# Side-chain substitutions in a nanobody designed against ClpS

The target is the ATP-dependent Clp protease adapter protein ClpS: MGNNKKDSNSNYPFASPEGEAGVQLVPKLDTPKMYKVILLNDDYTPMDFVVLVLRRFFAKTEEQATEIMLDVHKKGAGVAGVFSLEIAEMKVMQVNQFAQLNQYPLKSTLEEEA

The starting binder is a nanobody of 126 residues: QVQLVESGGGLVQAGGSLRLSCAASGRTDFISITGWFRQAPGKEREIVGAIFSWLTGPYYADSVRGRVTISRDYAQNTVYLQMNSLKPEDTAVYYCAAARRVPFGLLGTPESYDYWGQGTQVTVSS

In silico complex, binder last:
Amino acid sequence: MGNNKKDSNSNYPFASPEGEAGVQLVPKLDTPKMYKVILLNDDYTPMDFVVLVLRRFFAKTEEQATEIMLDVHKKGAGVAGVFSLEIAEMKVMQVNQFAQLNQYPLKSTLEEEA
Amino acid sequence: QVQLVESGGGLVQAGGSLRLSCAASGRTDFISITGWFRQAPGKEREIVGAIFSWLTGPYYADSVRGRVTISRDYAQNTVYLQMNSLKPEDTAVYYCAAARRVPFGLLGTPESYDYWGQGTQVTVSS
């Protein structure tokens, strides 16, 4: 066995990450998938609270936050921001927990960006 | 309490312009939204647009976008509705309304507003 030669890097052509890389590969490129954080309309959460959420957790100006809030009102749902999966999950949790602490039913969710 | 008084209504020919005023008095420092509504005969009261205490620019309903402008004079505590290119379908009683807080899903819902003026008639003839 000593052909560490092919082991031309003693690296591990045979050491695919178990289970996962055995056949699957690590994606060859690229940017990770991005996710939209979506706010959902409701008939109980005050407008100024929605603006506060957008300013605090999504770094929106008052003008941007108001525009997004009005869009959510008009369409039933709207995009608060776009992030990598882990960050988007954190934003959803932050929004929903903050709303719950203030006793409002405001909800957010994720959607993969195409 | 807050009192709202509309003025500036009247008869105008199609294509004309009209400026409505909503003068507010009383304890207005906690009002977060002032809206313009209208009610045509036989129809439900509908929002025309609104102005927010935290923002300079107003909101406009799609039906009037591009034809109306809402502005505020803070010194006189007055909100204006400038209407241009008027059409017969704009014939309605126009109301000013105000609220401390409105749920964002109920922005155009009259029952969400705490204070109302008595309305001013606008009639657009062909």

Numbering runs sequentially along each chain and follows no antibody scheme. All structures and binding effects described here are computed, not measured.

The site comprises a target loop from Asn41 to Pro46, a helical stretch beginning at Met47, and a helix running from Glu62 to Lys74. The binder's CDR3 follows the loop and places Phe104 among target Met47, Val50, Met69 and Val72, while CDR2 lies against the helices. Each variant is compared with the reference, the best design up to that point.

## 1. Tyr59→Phe + Val102→Phe

The binder bearing this pair is predicted to stick to the target far worse than the reference. In the reference, binder Tyr59 rests on target Leu70, and binder Val102 touches target Met47 and hydrogen-bonds to it, backbone to backbone. A ring at 102 might crowd that pairing, but the variant has no reliable pose, and either substitution could be responsible.

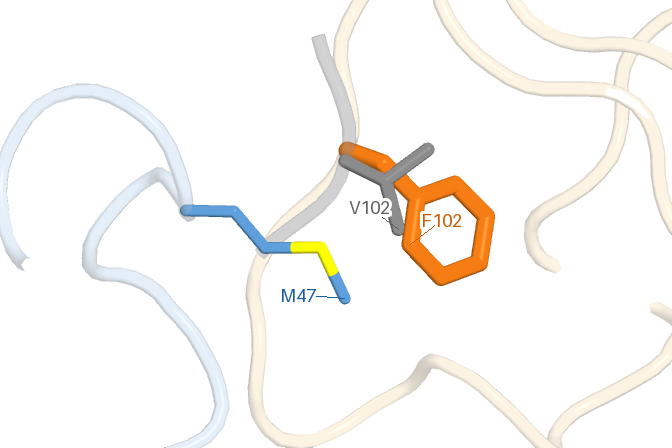
Val102→Phe beside target Met47, with the old side chain gray, the new one orange and the target blue. Each close-up shows one of several predicted models, with close polar atoms joined by dashes; the text counts only contacts that most of the models share.

## 2. Phe104→Met + Leu106→Glu

This combination is a large predicted loss for binding. Binder Met104 keeps the backbone hydrogen bonds to target Thr45 and His73 but gives up several side-chain contacts, including target Met47. Binder Glu106 brings a negative charge close to target Asp43. Repulsion is a plausible contributor, although it cannot be separated from the change in packing.

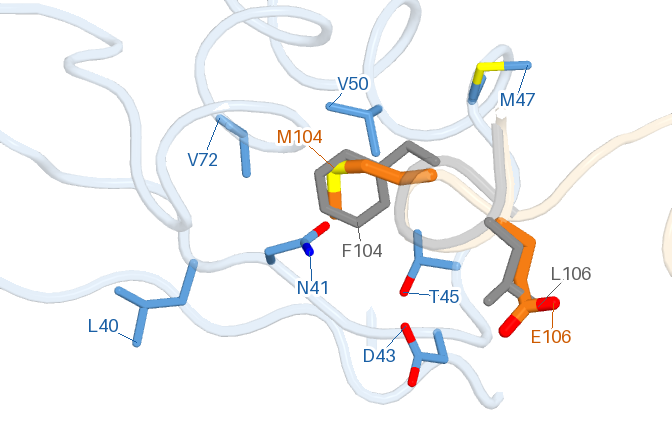
Phe104→Met + Leu106→Glu, with target residues including Asp43, Met47, Val50 and Val72.

## 3. Phe52→Ile + Gly105→His

If these substitutions are engineered into the binder, the target is expected to find it a much looser partner. Binder Phe52 normally covers target Met47, Thr66 and Leu70, and binder Gly105 pairs with the backbone of target Asp42. Isoleucine offers less surface, and histidine adds bulk where there was none. No dependable pose emerges to show which matters.

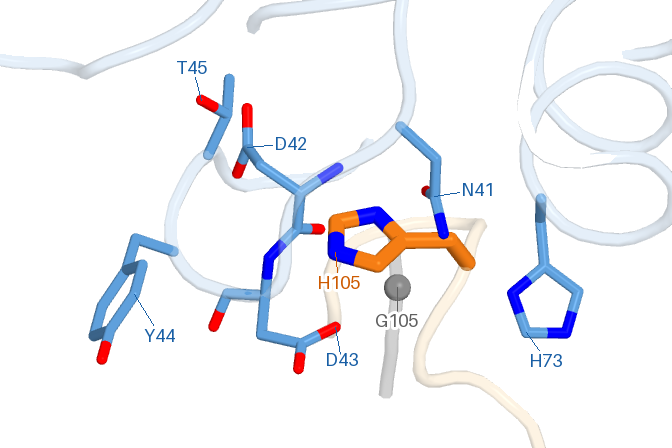
Gly105→His laid onto the earlier pose, with target Asn41 to Thr45 and His73.

## 4. Phe52→Tyr + Thr109→Arg

This pair is predicted to be unfavorable for binding. Binder Tyr52 retains target Met47 and Thr66 but loses Leu70, while binder Ile33 picks up Met47. Neither residue at binder position 109 makes lasting contact. The added hydroxyl may suit this largely nonpolar patch poorly, though its effect is not isolated.

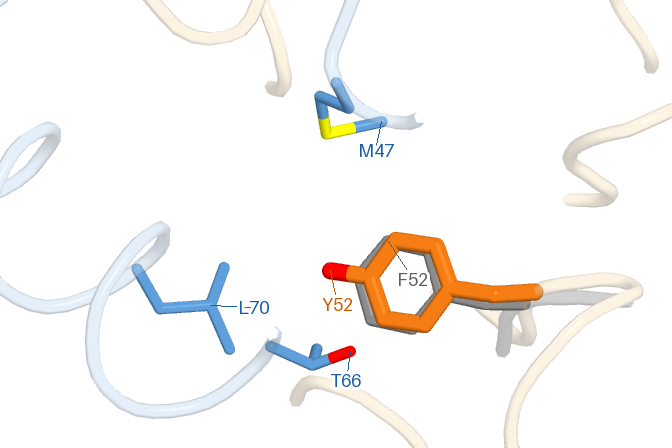
Phe52→Tyr with target Met47, Thr66 and Leu70.

## 5. Arg101→Ile + Phe104→Gln

With these substitutions, the binder is predicted to grip the target far worse. Isoleucine cannot reproduce the salt bridge from binder Arg101 to target Asp48, or its hydrogen bond to target Tyr104. Glutamine at binder position 104 would put an amide in a hydrophobic pocket. Both could be costly, and the model finds no convincing pose.

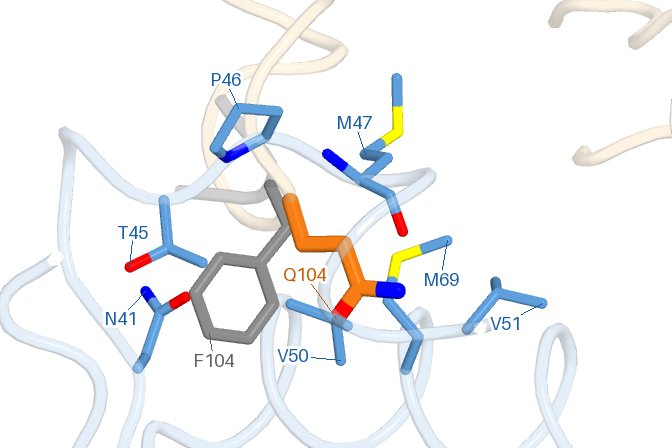
Phe104→Gln laid onto the earlier pose, with target residues including Met47, Val50 and Met69.

## 6. Trp54→Tyr + Phe104→Tyr

The binder bearing both tyrosines is predicted to stick about as well as the reference, which is retained. Binder Tyr104 adds a hydrogen bond to the backbone of target Leu40. Binder Tyr54 only grazes target Glu62, whereas the tryptophan also touched Met47 and Val51 and hydrogen-bonded to Thr66. Neighbors appear to compensate: binder Leu55 reaches target Val51, and binder Thr56 meets target Glu63 and takes over the bond to Thr66.

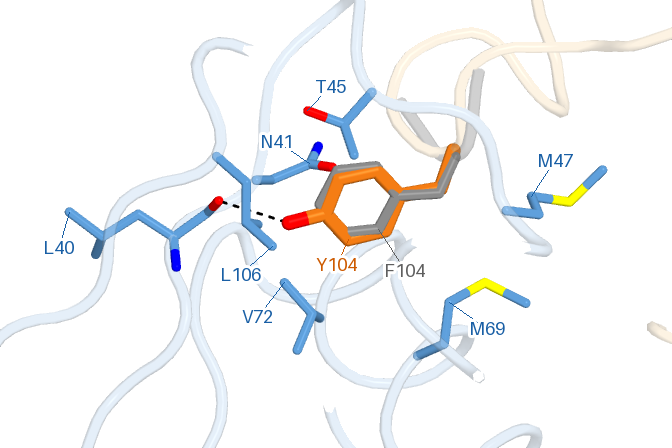
Phe104→Tyr with target residues including Leu40, Thr45, Met47 and Met69.

## 7. Phe52→Pro + Leu107→Pro

The two prolines amount to a large computed loss for binding. They replace the ring of binder Phe52 and the side chain of binder Leu107, which lies on target Met47 and His73. Proline also restricts the backbone and lacks an amide hydrogen, so either loop might be distorted. The variant cannot be placed on the target with confidence.

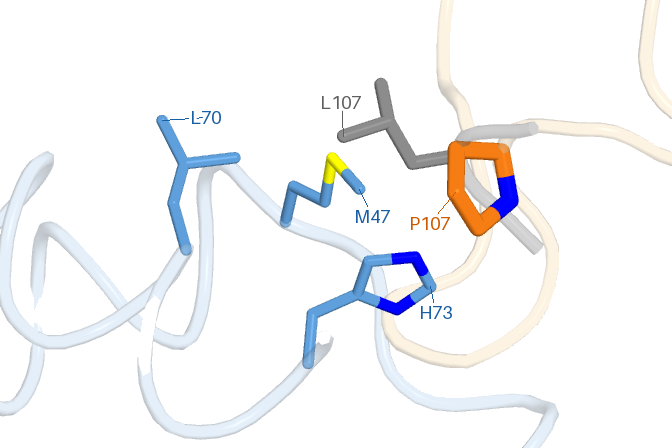
Leu107→Pro with target Met47, Leu70 and His73.

## 8. Gly108→Leu

Introducing this leucine is expected to make the binder a looser partner. Binder Gly108 only brushes target His73, whereas leucine packs against both His73 and Lys74. However, binder Leu107 leaves target His73 and touches Leu70 instead. The new bulk may displace its neighbor, so added contact need not mean a better fit.

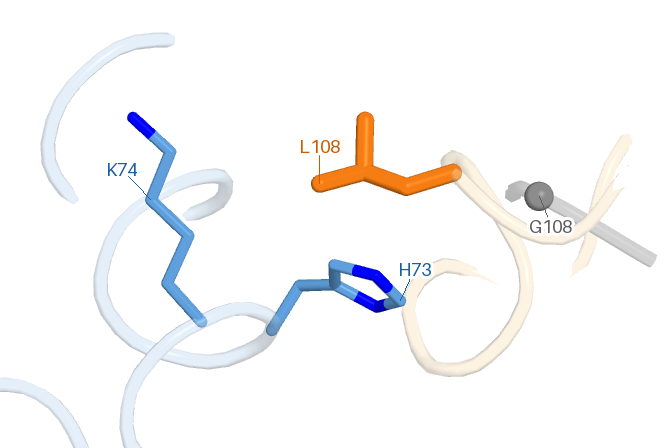
Gly108→Leu with target His73 and Lys74.

## 9. Phe104→Tyr

Alone, this substitution is predicted to be unfavorable for binding. Binder Tyr104 keeps the phenylalanine's contacts and again hydrogen-bonds to the backbone of target Leu40. The contacts do not explain the loss, though burying a hydroxyl may cost more than the bond repays. Comparison with variant 6 suggests that Trp54→Tyr offset the penalty there.

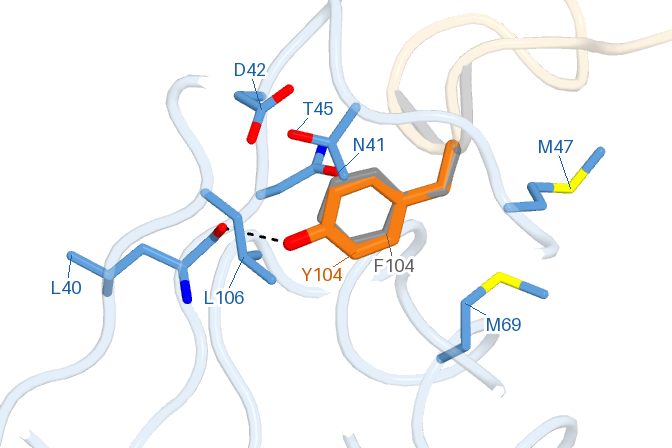
Phe104→Tyr with target residues including Leu40, Asn41, Met47 and Met69.

## 10. Phe52→Gln

With this glutamine, the binder is predicted to grip far worse, and no credible pose remains. Here the effect belongs to position 52 alone. A flexible, polar amide is probably a poor replacement for a flat, nonpolar ring spanning target Met47, Thr66 and Leu70.

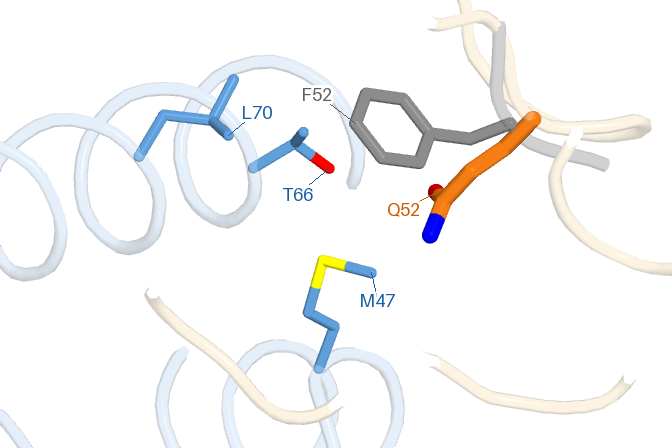
Phe52→Gln laid onto the earlier pose, with target Met47, Thr66 and Leu70.

## 11. Leu106→Asn

The binder bearing this asparagine is predicted to stick less well than the reference. Binder Asn106 still touches target Asp43 and adds a hydrogen bond to its backbone. The contacts give no clear reason for the decline, but a surface hydrogen bond competes with water and often yields little.

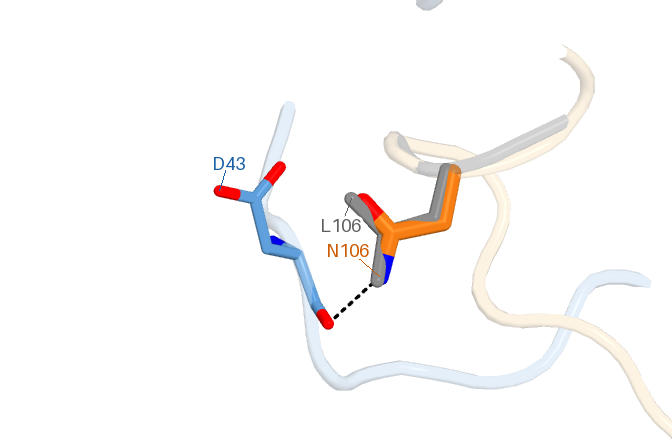
Leu106→Asn with target Asp43.

## 12. Phe104→Ile + Leu106→Arg

This pair is a predicted gain for binding and becomes the reference. Binder Ile104 preserves the backbone bonds to target Thr45 and His73 and packs against Val50, Met69, Val72 and His73, so the pocket apparently does not require a ring. Binder Arg106 lies on target Asp43, where its positive charge may help, although no salt bridge appears.

Elsewhere, binder Gly105 gains a hydrogen bond to target Asn41, and target Lys74 trades its salt bridge with binder Asp62 for contact with binder Tyr59. Neither substitution can be credited alone.

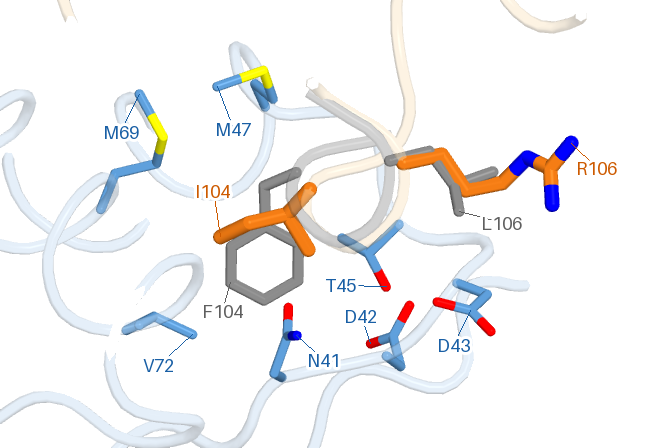
Phe104→Ile + Leu106→Arg, with target residues including Asp43, Thr45, Met69 and Val72.

## 13. Leu55→Phe + Leu107→Met

If these substitutions are added, the target is expected to find the binder a tighter partner, and both are carried forward. Binder Leu55 has no persistent contact in the outgoing reference, whereas Phe55 reaches target Glu63 and Thr66. Binder Met107 keeps target Met47 and His73 and adds Leu70, perhaps because its unbranched chain adapts to the surface. Either change could account for the gain.

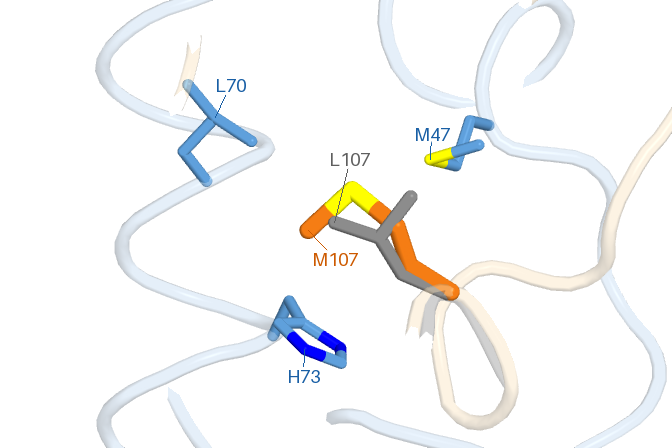
Leu107→Met with target Met47, Leu70 and His73.

## 14. Val102→Thr

This substitution is predicted to be strongly unfavorable for binding. Binder Thr102 keeps both the packing and the backbone bond with target Met47, so the contacts leave the result unexplained. Threonine resembles valine in shape but replaces a methyl with a hydroxyl, which may be costly to shield from water beside methionine.

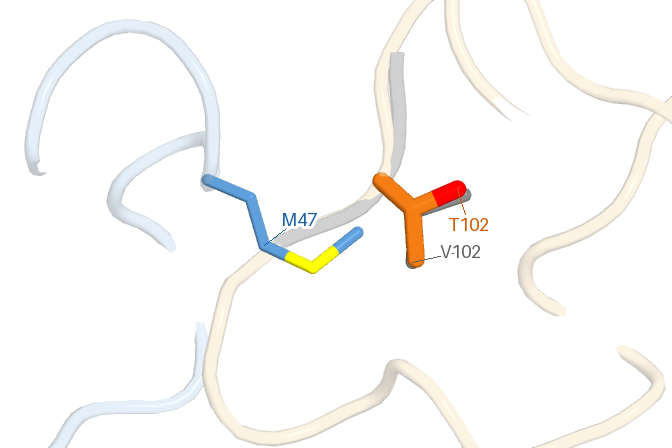
Val102→Thr with target Met47.

## 15. Phe52→Thr + Met107→Ile

With this pair, the binder's computed grip is far worse, and its pose is uncertain. In the reference, binder Phe52 touches target Met47, Thr66, Met69 and Leu70, and binder Met107 shares Met47 and Leu70. Shorter, β-branched residues may leave this common patch poorly covered, though their separate effects are unknown.

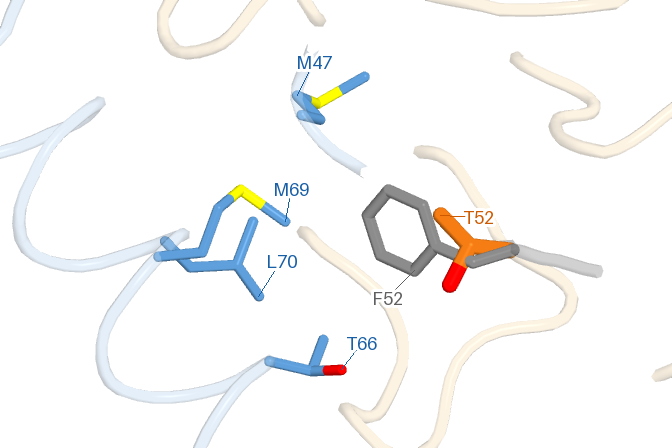
Phe52→Thr laid onto the earlier pose, with target Met47, Thr66, Met69 and Leu70.

## 16. Phe55→Tyr + Arg106→Tyr

The binder bearing these tyrosines is predicted to stick far worse than the reference. Binder Tyr55 extends to target Glu62, which binder Trp54 no longer touches. Binder Tyr106 stays on target Asp43 but carries no positive charge, and binder Gly105 loses its bond to target Asn41. Disturbances in either loop could contribute.

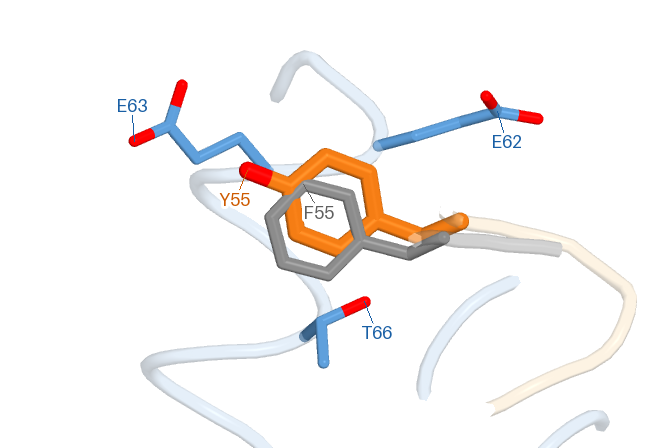
Phe55→Tyr with target Glu62, Glu63 and Thr66.

## 17. Phe52→Tyr + Arg106→Ser

Together these are a large predicted loss for binding. Binder Tyr52 loses target Leu70, as in variant 4, and also Thr66. Binder Ser106 scarcely reaches target Asp43, and binder Ile104 no longer packs on target Thr45. Both substitutions thin the interface, so neither can take sole blame.

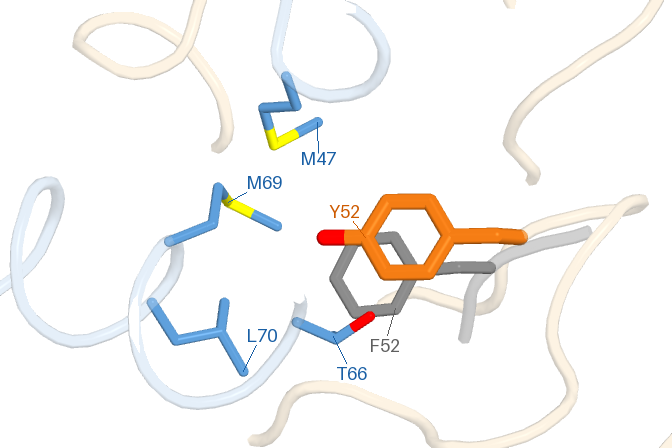
Phe52→Tyr with target Met47, Thr66, Met69 and Leu70.

## 18. Phe55→Ser

Introducing this serine is expected to make the binder a tighter partner, and the variant becomes the reference. Binder Ser55 still touches target Thr66 and now hydrogen-bonds to target Glu63. Binder Thr56 also bonds to Glu63 through its backbone and side chain, and binder Tyr59 gains target His73. A small hydroxyl-bearing residue probably lets the loop close around the carboxylate in a way that bulky phenylalanine or tyrosine does not.

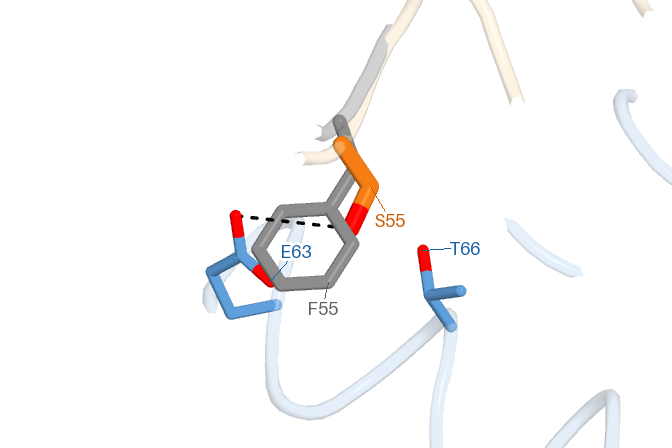
Phe55→Ser with target Glu63 and Thr66.

## The resulting design

Variant 18 is the best design overall: QVQLVESGGGLVQAGGSLRLSCAASGRTDFISITGWFRQAPGKEREIVGAIFSWSTGPYYADSVRGRVTISRDYAQNTVYLQMNSLKPEDTAVYYCAAARRVPIGRMGTPESYDYWGQGTQVTVSS

It differs from the start by Leu55→Ser + Phe104→Ile + Leu106→Arg + Leu107→Met. It is predicted to bind far better, and its interface is modelled with confidence.

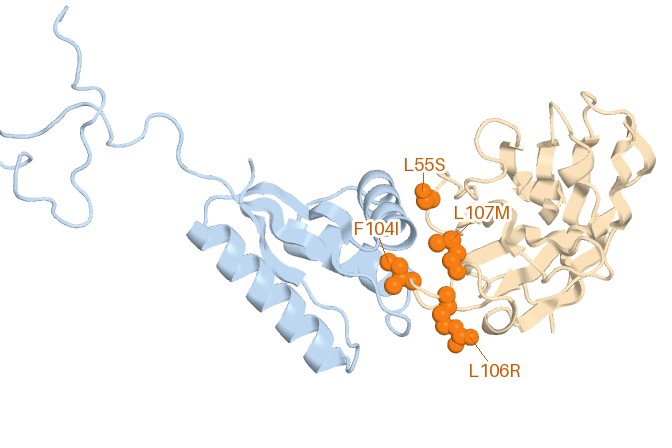
The final complex, with the target pale blue, the binder pale orange and the side chains that differ from the start as orange spheres.

## What ClpS asks of a binder

The predictions favor nonpolar coverage of target Met47 and its surroundings, supplied by binder Phe52, Val102 and Met107, with Trp54 alongside. Every variant that replaces Phe52 fares worse, although only glutamine is tested alone. Binder position 104 suits a hydrophobic residue among target Val50, Met69 and Val72: phenylalanine, or isoleucine when accompanied by Arg106. Backbone hydrogen bonds from binder positions 102, 104 and 105 hold CDR3 along the target loop.

At the acidic rim, the predictions favor binder Arg101 against target Asp48, Arg106 beside target Asp43, and the small hydrogen-bond donors Ser55 and Thr56 at target Glu63. The evidence for the arginines comes from paired substitutions and is less direct.

They disfavor polar groups at binder positions 52, 102 and 104, leucine in place of Gly108, asparagine at 106 and, more tentatively, a negative charge there. An extra hydrogen bond appears most useful when it complements a target charge and leaves the nonpolar center intact.